Researcher: The target is a DUF4259 domain-containing protein from Chlorobiales, possibly just one domain of it.

Target sequence: MGIWGSDIFENDAAAAAKAIFDDALSEGLSVADATKRVREELDAIAQDESVAAVIHIALAALQLENKSLQPDIKSEVINIIKSGKSLSHWADLGEVNLTQRKQVLSVLGASLSA

Starting minibinder sequence: VSESEREEERIYRLAILLIALRRFRRRYRRYIRNQARAGDDSPEARAARERSERNFRESLRPLLRAIREVLEA

Predicted structure:
């Protein structure tokens, strides 16, 4: 997985999710249908559980930005943040990257719970 | 790194490339459609041509990055 930073969309899986989601909205799809489109198009890479976790984090952020956070996405991503399931990719880059990613996800988790 | 892990990385990079290519193709089609209306110089048509051109150009960099990632695998 390509990573160029610790922010939510600074990796290629999350960037792909954003691109598909934004294109779906521009086609007139609802937030719910845009989310479904992302899951369908990224299914092949989502077979890796840690990549799937990154995609779900991205979907929660996208839904929140569009003021349409779905309860199932919210619950799943809160559990992903608590478990640290997605963090291995940043841990492999080093302690600075891991700490920065944890900070980003802590902020997202607070926003999801608000 | 095992051969299985290298193969999985190649498959992943190819999937990212296919996604970037699909987006590029969609934006190219919109760009060409708006250029076919170049005789219409209304403000709305001009704005649509400019917007589609910008969106098409912006789709190129992610595609080029995805190609480079595949070639480096």
């Amino acid at each position: 997985m390509g990573i160029w930073g610790s922010d939510i969309f600074e990796n290629d899986a999350a960037a792909a999710a954003k691109a598909i989601f934004d294109d779906a909205l521009s086609e007139g799809l609802s937030v719910a249908d845009a989310t479904k489109r992302v899951r369908e198009e990224l299914d092949a890479i989502a077979q890796d559980e840690s990549v799937a976790a990154v995609i779900h984090i991205a979907l929660a952020a996208l839904q929140l930005e569009n003021k349409s956070l779905q309860p199932d996405i919210k619950s799943e991503v809160i559990n992903i943040i608590k478990s640290g399931k997605s963090l291995s990719h940043w841990a492999d880059l080093g302690e600075v990257n891991l700490t920065q990613r944890k900070q980003v996800l802590s902020v997202l988790g607070a926003s999801l719970s608000a | 790194v095992s051969e299985s892990e290298r193969e999985e990385e190649r498959i992943y990079r190819l999937a990212i490339l296919l996604i970037a290519l699909r987006r590029f193709r969609r934006r190219y089609r919109r760009y060409i459609r708006n250029q076919a209306r170049a005789g219409d110089d209304s403000p709305e048509a001009r704005a649509a041509r400019e917007r589609s051109e910008r969106n098409f150009r912006e789709s190129l960099r992610p595609l080029l990055r995805a190609i480079r990632e595949v070639l480096e695998a």

Modeller: All structures and outcomes here are computed predictions, untested by experiment.

Researcher: What does Tyr12Phe do in the binder's first helix?

Modeller: Predicted binding is reduced. Tyr12 lies against the target's Met1, Asp12 and Ile45 and hydrogen-bonds to that Asp12. Phenylalanine keeps the ring but lacks the hydroxyl, and the candidate cannot be placed reliably, which suggests the hydrogen bond matters.

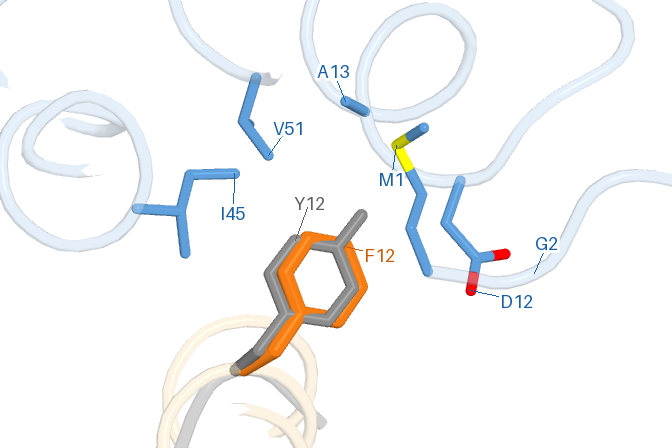
Tyr12Phe near target Met1, Asp12 and Ile45, with the old side chain gray, the new one orange and target residues blue. In every panel, a dashed line is a polar contact in that particular model; the description keeps to bonds found in a majority of the models.

Researcher: And Tyr12Ile?

Modeller: It is expected to be a much weaker binder, and its placement is uncertain. Isoleucine gives up both hydroxyl and ring, so it probably cannot span the surface that tyrosine covers.

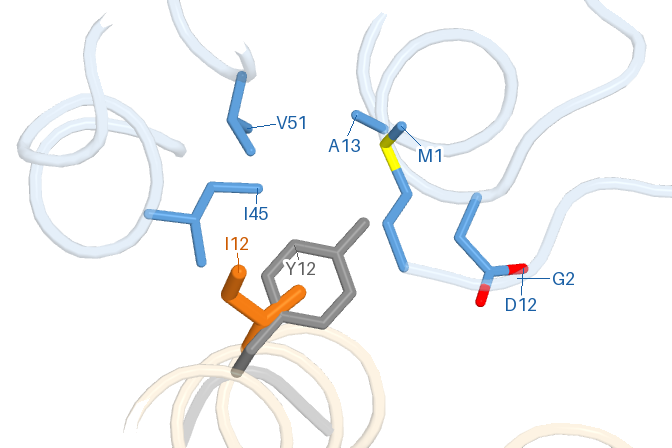
Tyr12Ile with target Met1, Asp12 and Ile45.

Researcher: What about Ile16Pro together with Arg26Lys?

Modeller: The pair ranks far worse. In the baseline, Ile16 touches the target's Asp12 and Arg26 forms a salt bridge with its Asp23; the candidate has no dependable binding geometry. Lysine keeps the charge while proline tends to break helices, but the two effects cannot be separated here.

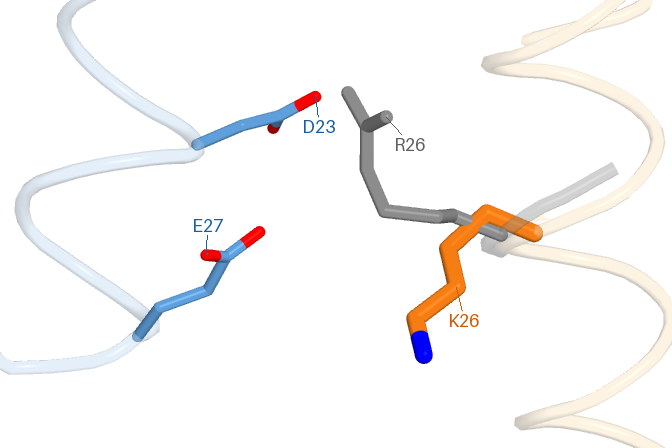
Arg26Lys near target Asp23 and Glu27, with the candidate laid onto the baseline's pose.

Researcher: How does Ala15Gln with Arg57Gly fare?

Modeller: Predicted affinity is higher, and this becomes the baseline. Ala15 only grazes the target's Ile45, whereas the longer glutamine rests against both Ala44 and Ile45. Position 57, in the binder's second helix, has no lasting target contact either way, and the binder's Arg22 loses its salt bridge to target Glu41. The added packing may help, but neither replacement can be credited alone.

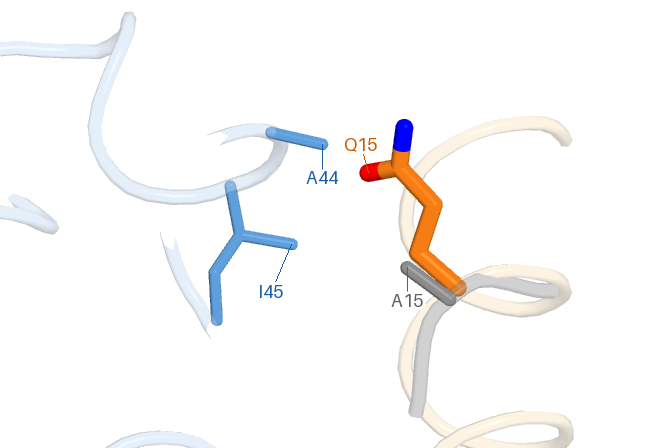
Ala15Gln beside target Ala44 and Ile45.

Researcher: Suppose we add Ile19Met and Arg65Lys.

Modeller: Predicted binding is sharply reduced. In the baseline, Ile19 sits against the target's Leu42 and Arg65 brushes its Trp4. Both replacements preserve the general chemistry, yet no trustworthy arrangement emerges, so the contacts cannot say which is responsible.

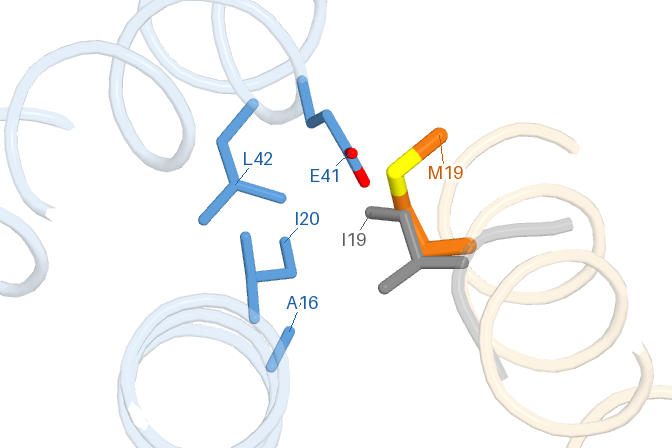
Ile19Met among target Ala16, Ile20, Glu41 and Leu42.

Researcher: What happens with Arg30Asn?

Modeller: It ranks about the same, so the baseline stays. Arg30 hydrogen-bonds to the target's Ser26 and forms a salt bridge with its Glu27, while the shorter, neutral asparagine holds neither. Those contacts seem to contribute little, perhaps because water competes for them.

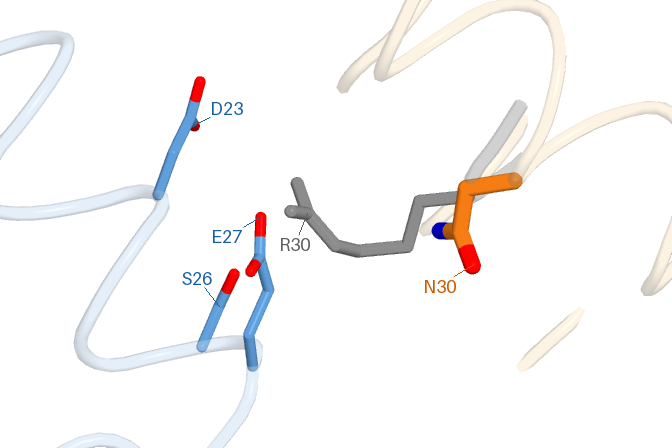
Arg30Asn near target Ser26 and Glu27.

Researcher: And Glu69Gln, in the second helix?

Modeller: Predicted binding is essentially unchanged. Glu69 has no persistent partner, and glutamine only skims the target's Asp12. Removing this negative charge brings no evident benefit, so Glu69 stays.

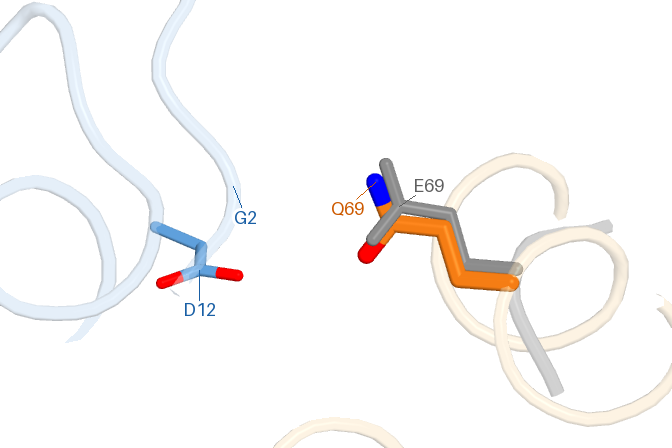
Glu69Gln near target Gly2 and Asp12.

Researcher: What does Tyr12Arg give?

Modeller: A far lower predicted affinity. Arginine could in principle pair with the target's Asp12, but the binder's position becomes uncertain. A flexible, charged chain is probably a poor substitute for tyrosine's ring against the target's Met1 and Ile45.

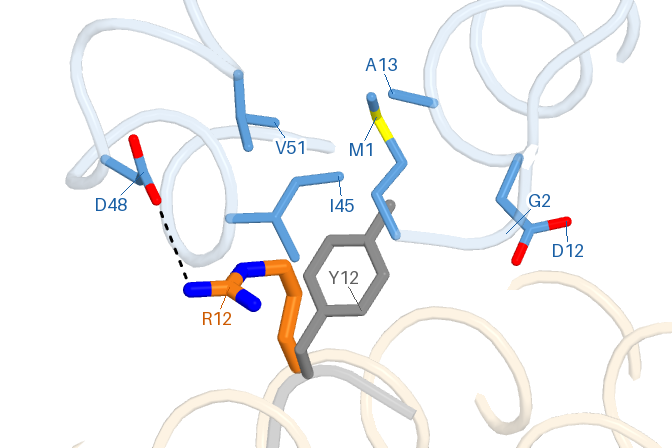
Tyr12Arg with target Met1, Asp12, Ile45 and Asp48.

Researcher: How about Ile16Met?

Modeller: This candidate is expected to be a much stronger binder and becomes the baseline. Isoleucine touches only the target's Asp12, while the longer, unbranched methionine also reaches Ile45. The binder's Ile19 now meets Ile45 too, and its Arg13 gains a salt bridge to Asp12, although its Arg26 approaches the similarly charged target Arg37. Fuller hydrophobic packing around Ile45 is a likely explanation.

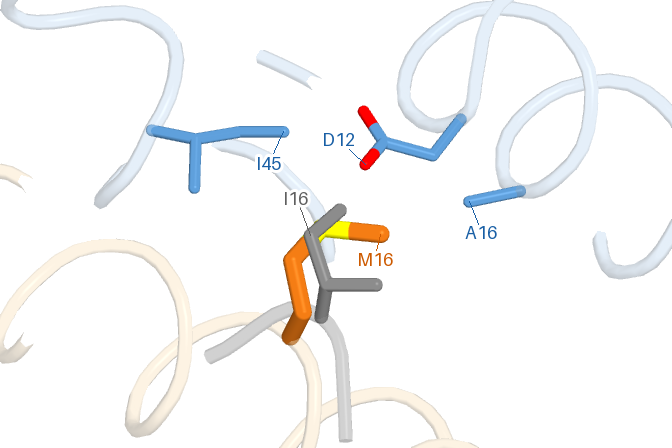
Ile16Met with target Asp12, Ala16 and Ile45.

Researcher: What comes of Arg23His?

Modeller: Predicted affinity holds about level, and the replacement is not kept. Arg23 touches the target's Ala19 and forms a salt bridge with its Asp23; histidine touches both without the bridge. Among other shifts, the binder's Arg30 pairs with Asp23 and its Arg13 releases target Asp12. A positive charge at position 23 appears dispensable.

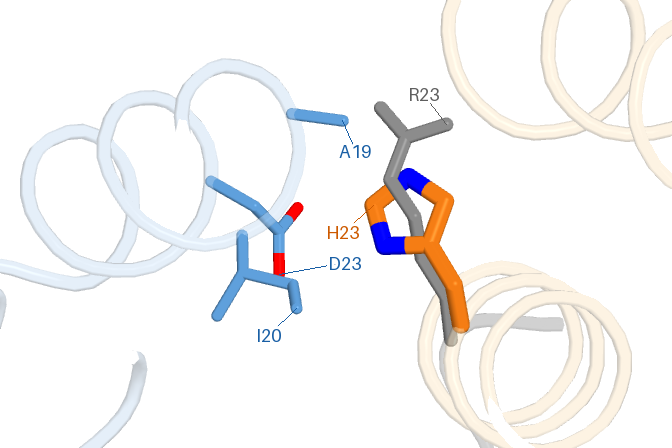
Arg23His with target Ala19, Ile20 and Asp23.

Researcher: And Ile19Phe?

Modeller: It ranks far worse. Ile19 nestles against the target's Leu42 and Ile45, whereas phenylalanine leaves them for Ala16 and Ile20. The binder's Glu9 gains a hydrogen bond to the backbone of target Met1, but the Arg13 bridge goes. The bulky ring probably fits poorly where isoleucine sits, so hydrophobicity alone seems insufficient.

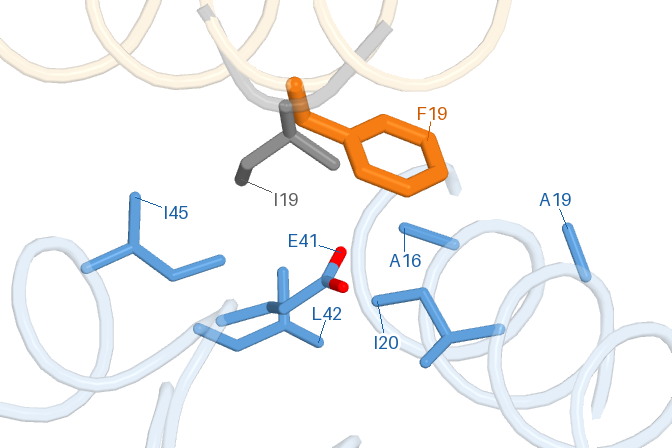
Ile19Phe among target Ala16, Ile20, Leu42 and Ile45.

Researcher: What is the effect of Tyr12Asp?

Modeller: Predicted binding is greatly reduced, with no reliable placement. Aspartate removes the ring and the hydrogen-bond donor, and would put a negative charge near the target's own Asp12. All the replacements here so far suggest that the site favors ring and hydroxyl together.

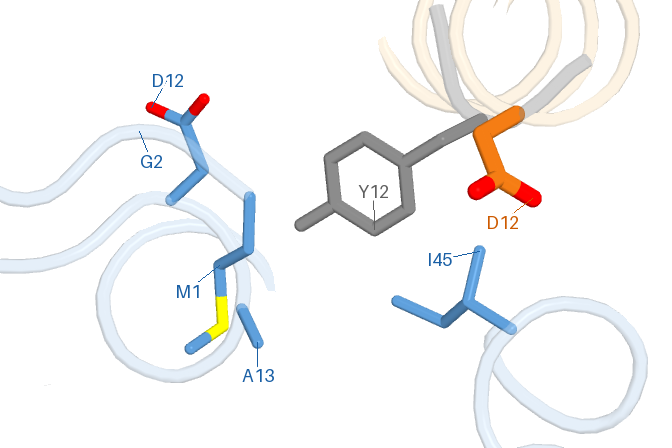
Tyr12Asp with target Met1, Asp12 and Ile45.

Researcher: How does Met16Leu compare?

Modeller: Its predicted affinity is lower. Leucine keeps methionine's contact with the target's Asp12 but misses Ile45. The binder's Ile19 also loses Ile45 while picking up target Ile20, and the Arg13 bridge disappears. Leucine thus resembles the original isoleucine, supporting the idea that methionine's reach is what counts.

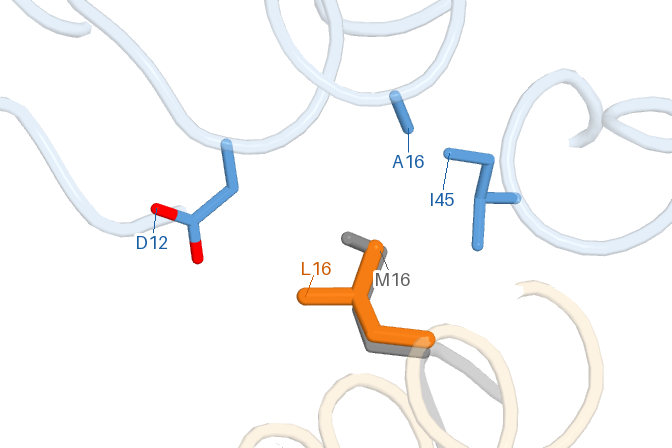
Met16Leu with target Asp12, Ala16 and Ile45.

Researcher: And Ile19Arg?

Modeller: We would expect a weaker binder. Arginine retains the target's Leu42 and hydrogen-bonds to the backbone of Glu41, but gives up Ile45. Other contacts reshuffle, with the binder's Gln15 leaving target Ala44 and its Arg13 and Arg23 losing their salt bridges. The new contacts apparently do not compensate, and as with phenylalanine, losing Ile45 may be part of the cost.

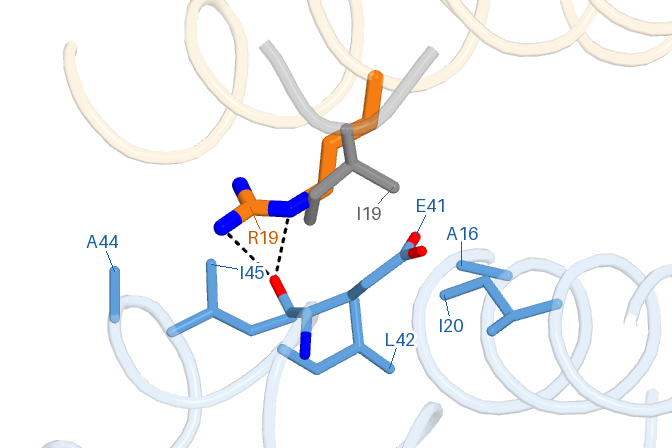
Ile19Arg with target Glu41, Leu42 and Ile45.

Researcher: What about Arg30Ala?

Modeller: The ranking hardly moves, and Arg30 is retained. In this baseline it simply leans on the target's Glu27, a contact alanine lacks. Together with the asparagine result, this suggests the position carries little of the interface.

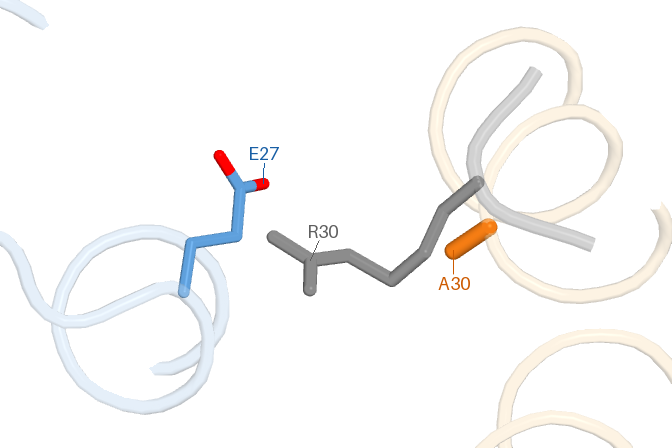
Arg30Ala near target Glu27.

Researcher: How does Arg23Ile do?

Modeller: Predicted binding is greatly improved, making this the baseline. Isoleucine gives up arginine's salt bridge to the target's Asp23, keeps Ala19 and adds Ala16 and Ile20. The binder's Arg27 lies along Asp23, its Tyr12 reaches target Val51 and its Arg65 meets target Trp4, while the Arg13 bridge is lost. Covering the nonpolar patch of Ala16, Ala19 and Ile20 probably explains the gain, since histidine also drops the bridge to Asp23 but adds neither Ala16 nor Ile20.

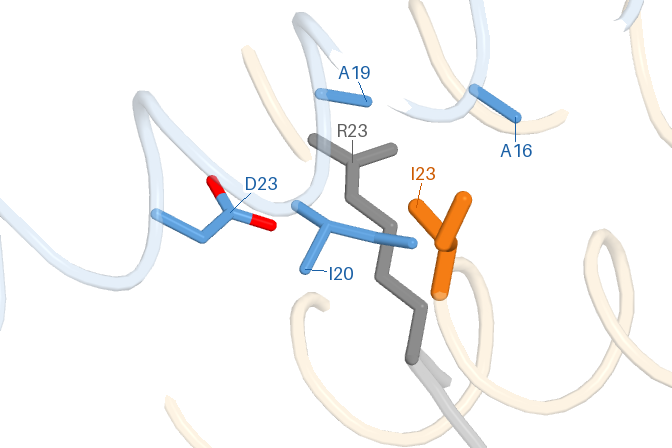
Arg23Ile with target Ala16, Ala19, Ile20 and Asp23.

Researcher: And Gln15Met?

Modeller: Predicted affinity is much the same, so glutamine stays. Both side chains lie against the target's Ala44 and Ile45. They are similar in length, which may matter more here than polarity.

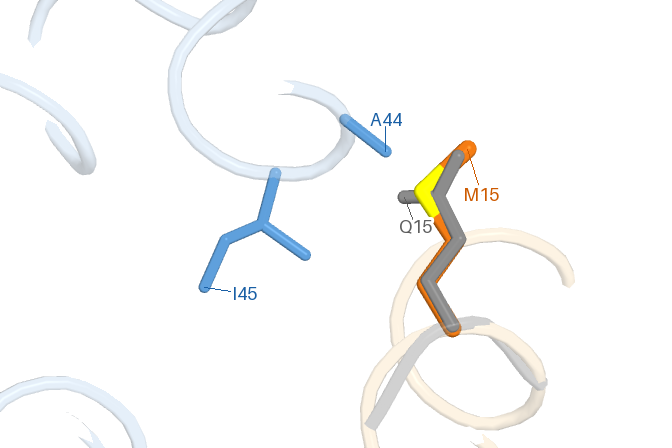
Gln15Met beside target Ala44 and Ile45.

Researcher: Which design is best overall?

Modeller: The one carrying Ala15Gln, Ile16Met, Arg23Ile and Arg57Gly. It ranks far better than the start, and its interface is predicted with confidence.

Its sequence is: VSESEREEERIYRLQMLLIALRIFRRRYRRYIRNQARAGDDSPEARAARERSERNFGESLRPLLRAIREVLEA

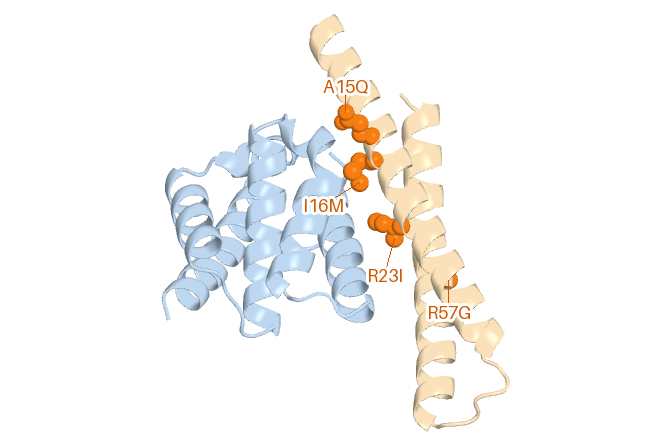
The final complex, with the target pale blue, the binder pale orange and side chains that differ from the start as orange spheres.

Researcher: So what does this target want from a binder?

Modeller: The predictions favor a helix that covers the target's nonpolar surface with closely fitting side chains. Binder position 12 prefers tyrosine, which contacts the target's Met1, Ile45 and Val51 and hydrogen-bonds to its Asp12. Position 16 prefers methionine, long enough to reach Ile45. Positions 19 and 23 prefer isoleucine, the first against Leu42 and Ile45, the second against Ala16, Ala19 and Ile20. Position 15 accepts glutamine or methionine beside Ala44 and Ile45.

Charged contacts look more negotiable. The binder's Arg26 and Arg27 end up paired with the target's Glu41 and Asp23, though neither is tested alone, and the replacements at binder positions 30 and 69 make little difference. The predictions argue against replacing Tyr12, putting shorter branched residues at 16, or placing a bulky ring or a charge at 19, and general chemistry cautions against proline within this helix.